The target is a replication initiation protein from Weeksellaceae, or possibly one domain of it.

Target sequence: MFYGINGYKKEDKLIYQHNVITSGRYDYSACMLDILFMVLSGLEKDKLEYNIHVQDIEIITGRKWNLKQLRESTENIGSRMFEIETPESFEQLWLFSRVKYLKGTGSFTVKLNDEAMPYFFDLKNNFTSMQLKSVLNCSSKYAKRLYAIACQWRSVGIKRFEIEELKKMLGLIDKKEMNSLKGFPTLKNLF

The starting design is a 64-residue minibinder: ERSFRRRRLFAFFLQLLFPYFTGDTIYFSSSGFKKLIRFFRESDSEEADRAIERFIRFLRLRNR

Backbone model:
């Protein structure tokens, strides 16, 4: 509804994403990233469930989605853990807890995990602003992620990344290495 | 013909965006990020995807 009604100006809408999500370690598909961006565009205080009409995304991007692509992307929602490391903590969490397809409506609901609420609603000064149309029109998952990272750091003089950390952020570490990170004794060593 | 020009543009694009690598580290300037943002806004999605795929391939091969 809110992207299809006027059509002609929706491409300029800004979305605001917590920097933890921008810089997080995760491997969402392009479709799942677009779902995240649509949720961000429609956020309402303390609301956890959002209805997304496939037609709205198709209007903004000019591209068709099909249910097979959507299904394949959302099947991995529970396995796509965010890893967040700060000097004080190491956190593993999932942003979404459920996808529910609404038969006969061309829509689905996405539910935010309760534990992820601070990363959607408690932004303070820790956010990345992006134009919705721009990020939706990046077609690959890597383009979407790098666009967001560029938006996060564009006002900072020089930003330095360790190559391995950038690979972890973008999901370029193979599944066996990701599992061994899970088995690393970080929780015991952190205490 | 068009593919040839696009490949040379990709090479210059990567050099402008990622001006320096030292060992295991990549540096980005704020001007580099601003150029990247403008590139995504002004390029078609295929052109942007090809540039990104070359960068991703570079990342996969570093430190091997």
């Amino acid at each position: 509804m809110f992207y299809g009604i006027n059509g002609y100006k929706k491409e300029d809408k800004l979305i605001y994403q917590h920097n933890v999500i921008t810089s997080g370690r995760y491997d969402y598909s392009a479709c799942m990233l677009d779902i995240l961006f649509m949720v961000l565009s429609g956020l309402e205080k303390d609301k956890l469930e959002y209805n997304i009409h496939v037609q709205d995304i198709e209007i903004i991007t000019g591209r068709k989605w099909n249910l097979k692509q959507l299904r394949e992307s959302t099947e991995n929602i529970g396995s796509r853990m965010f890893e967040i490391e700060t000097p004080e903590s190491f956190e593993q969490l999932w942003l979404f807890s459920r996808v529910k397809y609404l038969k006969g409506t061309g829509s689905f609901t996405v539910k935010l995990n309760d534990e992820a609420m601070p990363y959607f609603f408690d932004l303070k000064n820790n956010f990345t602003s992006m134009q919705l149309k721009s990020v939706l029109n990046c077609s690959s998952k890597y383009a979407k992620r790098l666009y967001a990272i560029a938006c996060q750091w564009r006002s900072v003089g020089i930003k330095r990344f360790e190559i391995e950390e950038l690979k972890k952020m973008l999901g370029l570490i193979d599944k066996k290495e990701m599992n061994s990170l899970k088995g690393f004794p970080t929780l015991k060593n952190l205490f | 013909e068009r593919s040839f020009r696009r490949r040379r543009l990709f090479a210059f694009f990567l050099q402008l965006l990622f001006p320096y690598f030292t060992g295991d580290t990549i540096y980005f300037s704020s001007s580099g990020f601003k150029k990247l943002i403008r590139f995504f806004r002004e390029s078609d999605s295929e052109e942007a995807d090809r540039a990104i795929e070359r960068f991703i391939r570079f990342l996969r091969l570093r430190n091997r």

The site includes a helical face (Y142, A143, L146, Y147, A150), a strand (I158 to E162) and nearby loops. All structures and binding effects here are computed, and would need experiments to confirm. Edits always name binder residues, and each design is compared with the parent sequence, the best so far.

## Design 1

Binder F40 packs against target C138, A143 and Y147, I56 against Y142 and L172, and R62 against I163, while E53 grazes Y142. Is the binder predicted to be worse after F40→V/E53→P/I56→L/R62→H?

Yes, far worse. V40 keeps only Y147, L56 only L172, and P53 and H62 make no steady contact. Lost packing may contribute, as may proline, which tends to disrupt helices.

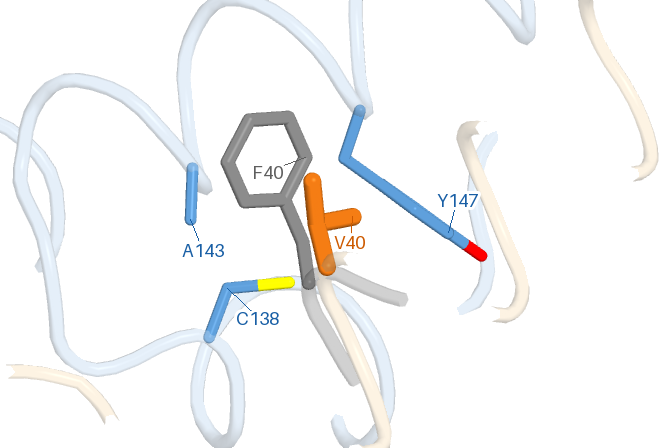
F40→V beside target C138, A143 and Y147, with the old binder laid onto the new pose (old side chain gray, new orange, target blue). Dashes in these pictures mark polar contacts in a single prediction; the text counts only contacts that most of the models share.

## Design 2

Binder F33 rests on target A150, W153, R154 and K159, L36 on A150, and F55 on L146 and L166, while S45 brushes N137 and S139. Does F33→V/L36→Y/S45→N/F55→L improve predicted binding?

No, it makes it much worse, and no reliable bound structure emerges. Valine may be too small to replace the F33 ring, but the edits cannot be separated.

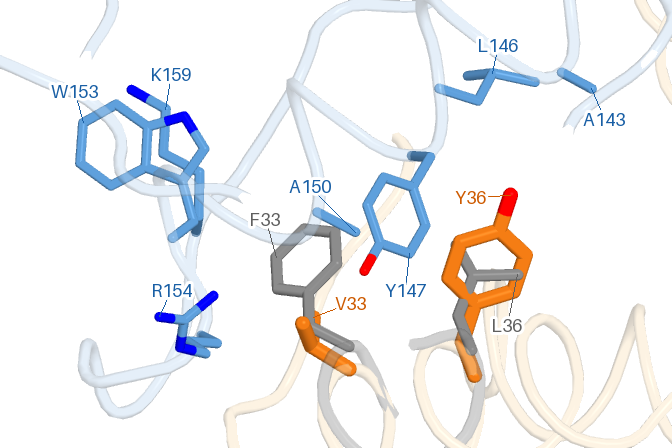
F33→V/L36→Y near target Y147, A150, W153 and R154.

## Design 3

Binder I26 pairs its backbone with target F161 and touches I163, Y27 lies on I158 and R160, F33 contacts A150 and W153, and R41 sits near the similarly charged R154. Could I26→S/Y27→D/F33→Y/R41→E cost the binder some grip?

Yes, the predicted grip loosens. Y33 still packs and E41 forms a salt bridge with R154, but the binder shifts and its strand loses backbone bonds to K159, F161 and I163. That loss probably outweighs the gains.

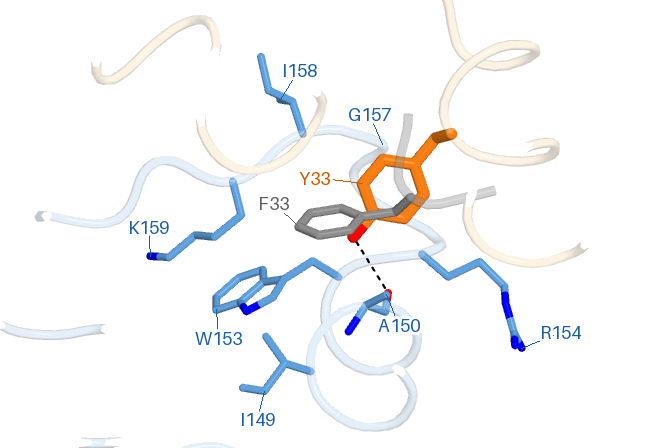
F33→Y among target A150, W153, R154 and I158.

## Design 4

Binder I52 sits against target Y142, A143 and L146, and R62 against I163. So if I introduce I52→V/R62→Y, does predicted binding go down?

No, it goes up, and this becomes the parent sequence. V52 keeps the same partners, while Y62 holds I163 and bonds to K167 through its backbone. Binder L59 also bonds to K167, and F40 reaches L146. The helices may settle more snugly, though neither edit can be credited alone.

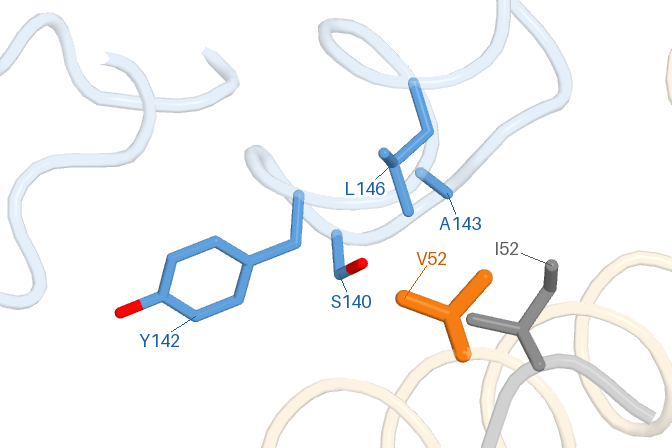
I52→V against target Y142, A143 and L146.

## Design 5

Binder V52 contacts target Y142, A143 and L146, while R60 hydrogen-bonds to Y142 and lies on L172. Is V52→Y/R60→S expected to give a worse binder?

Yes, a much worse one. Y52 bonds to the backbone of Y147, but both positions lose Y142, and binder F40 loses L146. Tyrosine is probably too bulky here, and serine may be too short to cover L172.

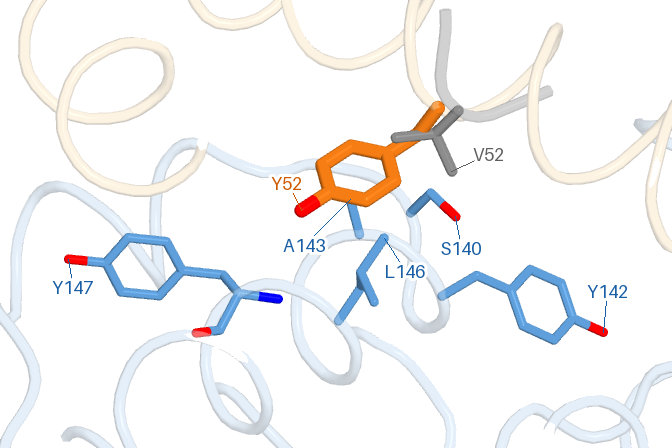
V52→Y near target Y142, A143, L146 and Y147.

## Design 6

Binder F40 covers target C138, A143, L146 and Y147, R41 lies near R154, F55 touches L146 and L166, and I56 touches Y142 and L172. Does F40→H/R41→D/F55→L/I56→V improve modelled binding?

Yes, and all four edits enter the parent sequence. D41 hydrogen-bonds to S134 and Y147 and packs against Q131. H40 keeps C138 and Y147, L55 keeps L146, V56 keeps both partners, and binder F28 now reaches L166. Trading charge repulsion for hydrogen bonds is a plausible reason, although the edit at 41 is not isolated.

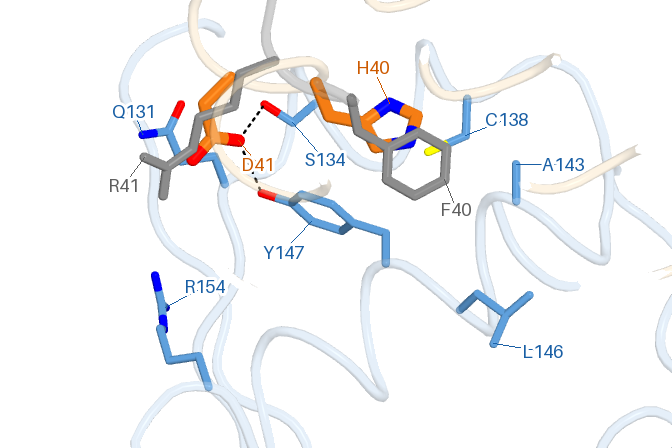
F40→H/R41→D near target Q131, S134, C138, Y147 and R154.

## Design 7

Binder F21 touches target K188 and F191, and H40 touches C138 and Y147. D44 and L61 have no steady partners. Could F21→H/H40→K/D44→S/L61→A weaken the grip?

No, the predicted grip stays about as before, so the parent sequence stands. K40 keeps both partners and adds hydrogen bonds to S134 and N137, while H21 only grazes I163. These positions may be tolerant, or gains and losses may cancel.

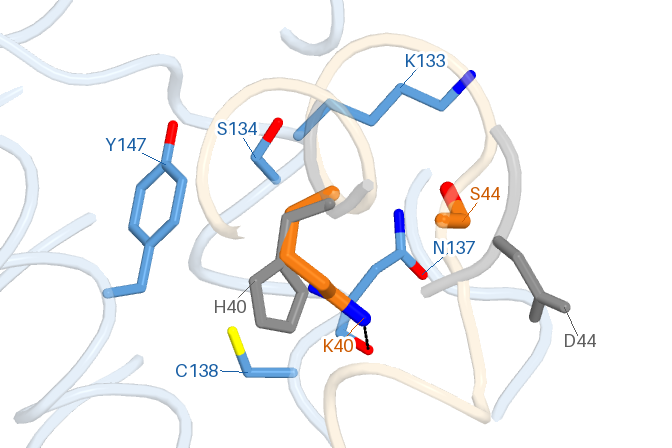
H40→K/D44→S near target S134, N137, C138 and Y147.

## Design 8

Binder L9 has no steady target contact, while L59 nestles against target L166 and L172. If I introduce L9→I/L59→N, does computed binding drop?

Yes, steeply, leaving no dependable bound structure. A polar amide between two leucines is the likelier cause, though an effect of I9 on the fold cannot be excluded.

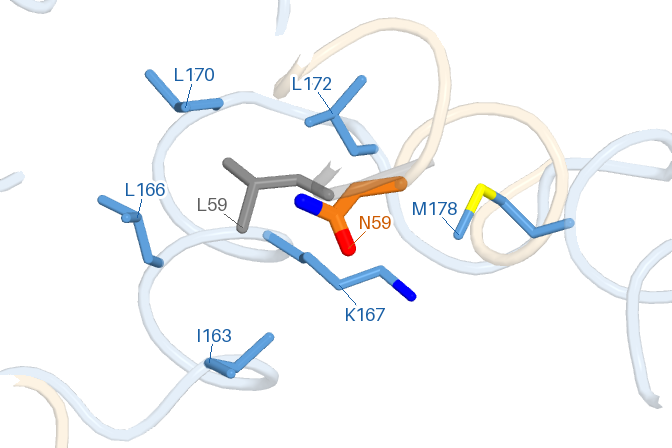
L59→N near target L166, L170 and L172, with the variant laid onto the earlier design's pose.

## Design 9

Binder F21 rests on target K188 and F191, while T25 touches R160 and hydrogen-bonds to E162. Is the binder worse after F21→Y/T25→S?

No, it is predicted to bind about the same, and the edits are not kept. Y21 packs on L187 instead, and S25 moves its hydrogen bond to R160. Each seems to swap one contact for a comparable one.

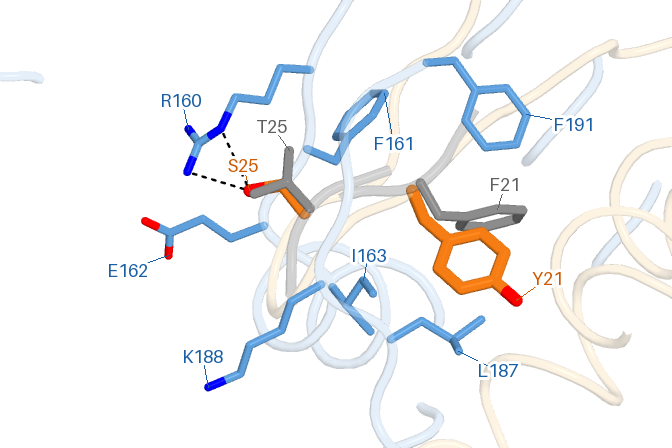
F21→Y/T25→S near target R160, E162, L187, K188 and F191.

## Design 10

Binder I26 lies on target F161 and I163, F33 on A150, W153, R154 and K159, and Y62 on I163 and T186. R5 has no steady partner. Does R5→Y/I26→E/F33→D/Y62→Q improve predicted binding?

No, it makes it far worse, with no trustworthy placement of the binder. Burying acids where hydrophobic side chains packed is probably costly.

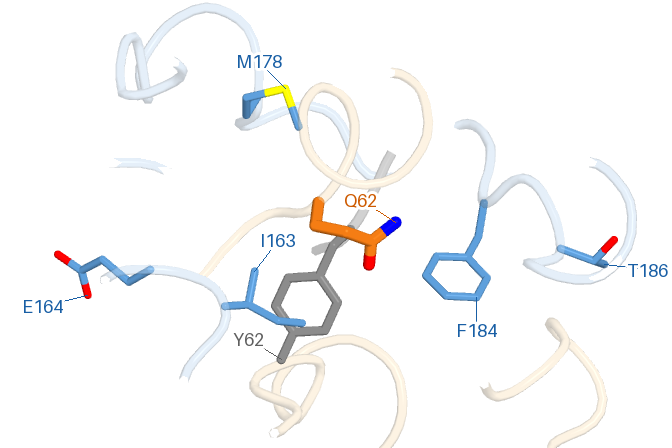
Y62→Q near target I163, F184 and T186.

## Design 11

Binder T25 contacts target R160 and E162, and D49 hydrogen-bonds to the side chain and backbone of S139. Could T25→S/D49→E loosen the binder's hold?

No, the modelled hold is little changed, and the parent sequence remains. S25 bonds to R160, and E49 reproduces the bonds to S139, suggesting room for either acid.

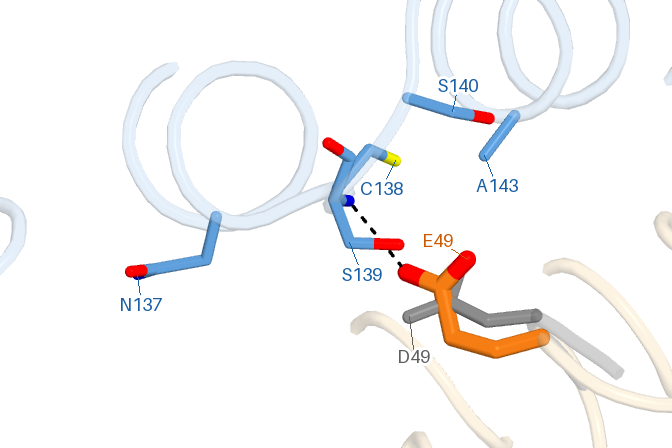
D49→E beside target C138, S139 and S140.

## Design 12

Binder T25 meets target R160 and E162, while S29 skims G157 and I158. So with T25→S/S29→T, does predicted binding go down?

No, it holds steady, and neither edit is adopted. S25 again bonds to R160, and T29 only skims G157. Both swaps keep a small hydroxyl side chain, which probably preserves the strand.

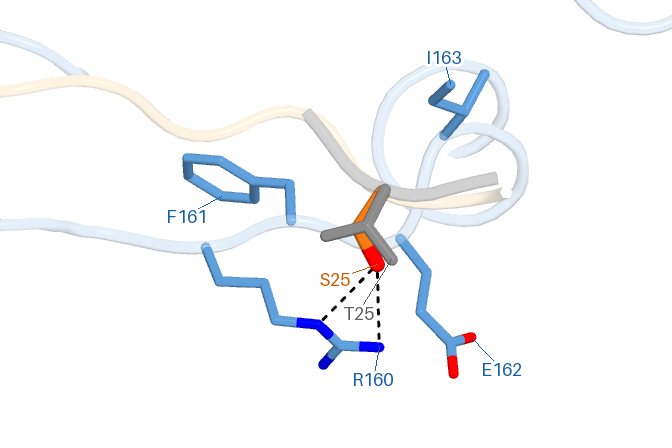
T25→S beside target R160, F161 and E162.

## Design 13

Binder F10 has no steady target contact, while R60 bonds to target Y142 and packs against L172. Does F10→Y/R60→K leave a worse binder?

No, predicted binding is about the same, and the parent sequence stays. Y10 remains unengaged, and K60 keeps L172 without the Y142 bond. A long side chain may matter more here than that bond.

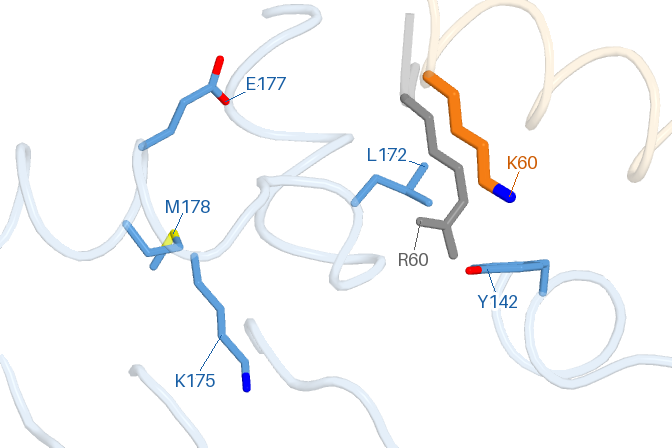
R60→K near target Y142 and L172.

## Design 14

Binder F58 touches target I163 and L187, and Y62 touches I163 and T186. Does F58→L/Y62→F improve computed binding?

No, it is roughly neutral and is not carried forward. L58 loses steady contact, but F62 keeps I163 and makes a backbone bond to K167, and binder F21 now reaches I163. The tyrosine hydroxyl appears dispensable.

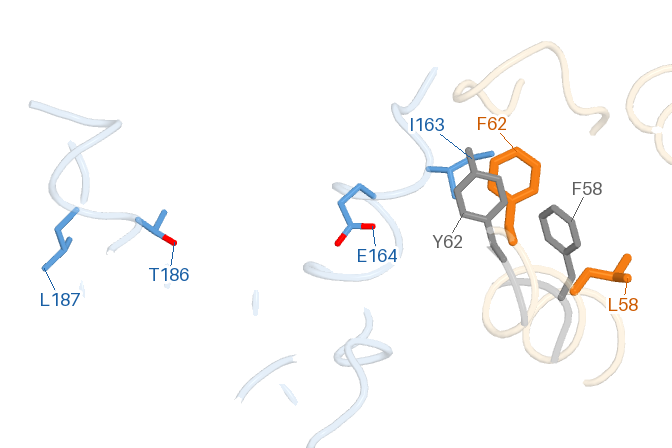
F58→L/Y62→F near target I163, T186 and L187.

## Design 15

Binder F33 packs against target A150, W153, R154 and K159, and L59 against L166 and L172. Could F33→L/L59→E cost some of the grip?

Yes, the predicted grip loosens drastically, and the bound structure becomes uncertain. Glutamate brings charge to a hydrophobic patch, and leucine may not replace the ring at 33. Either could be responsible.

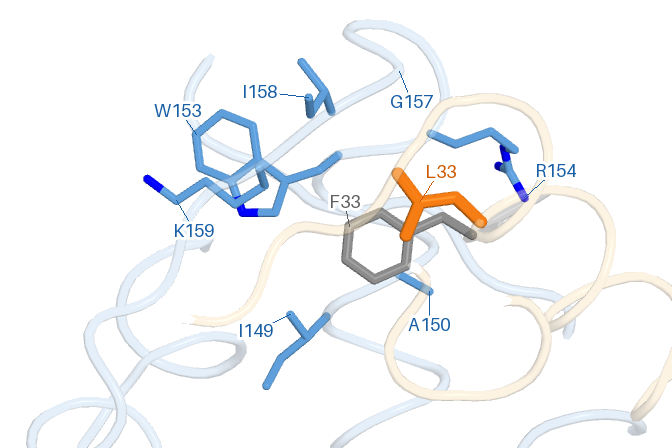
F33→L among target A150, W153, R154 and K159.

## Design 16

Binder R6 has no steady partner, and G23 only brushes target I163 and K188. If I introduce R6→A/G23→S, does modelled binding fall?

No, it stays level, and the parent sequence is retained. Neither new residue engages the target steadily, so there was probably little to lose.

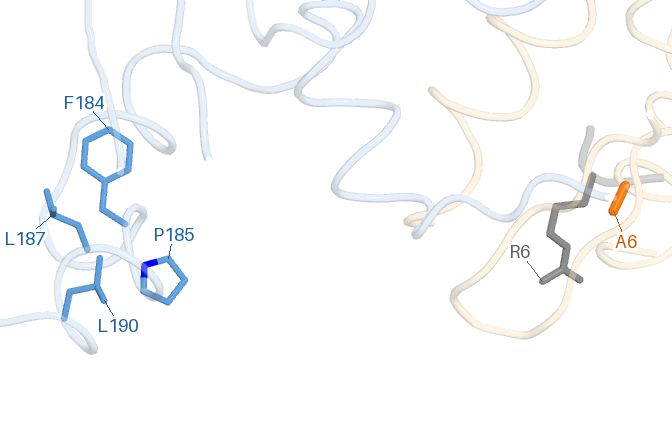
R6→A near target F184, P185, L187 and L190.

## Design 17

Binder I26 and F28 pair their backbones with target F161 and K159. Both side chains pack on F161, with I26 also on I163 and F28 on L166. Is the binder predicted to be worse after I26→Q/F28→L?

Yes, far worse. The binder shifts, both positions lose steady contact, and binder D24 loses its backbone bond to I163. The original side chains probably hold the strand in place for pairing.

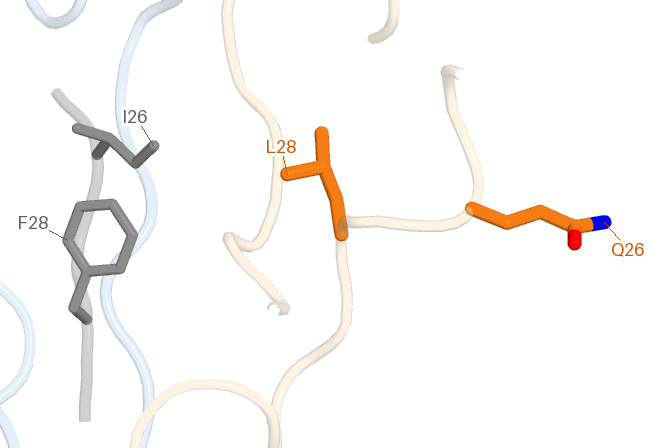
I26→Q/F28→L, with the old binder laid onto the new pose.

## What does this target want from a binder?

The best is design 6, which carries F40→H/R41→D/I52→V/F55→L/I56→V/R62→Y. It is predicted to bind far better than the start, with a confidently modelled interface.

Its sequence: ERSFRRRRLFAFFLQLLFPYFTGDTIYFSSSGFKKLIRFHDESDSEEADRAVERLVRFLRLYNR

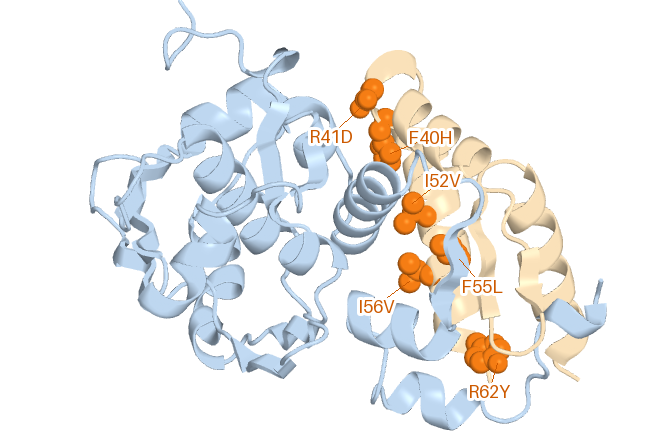
The whole final complex, with the target pale blue, the binder pale orange and side chains that differ from the start as orange spheres.

The predictions favor a binder strand that pairs with target K159, F161 and I163, supported by hydrophobic I26 and F28. They also favor an aromatic ring at binder 33 against A150 and W153, and leucine at 59 against L166 and L172. Every design altering 26, 28, 33 or 59 fares worse, though always with other edits present.

Along target Y142 and L146, compact hydrophobic residues at binder 52, 55 and 56 are favored. So are aspartate at 41 near S134 and Y147, either acid at 49 beside S139, a long side chain at 60 and an aromatic at 62 on I163. Binder positions 21, 25, 29 and 40 allow some variation.

The predictions argue against polar or charged residues at 26 and 59, small or acidic ones at 33, bulk at 52, and proline within the contacting helix.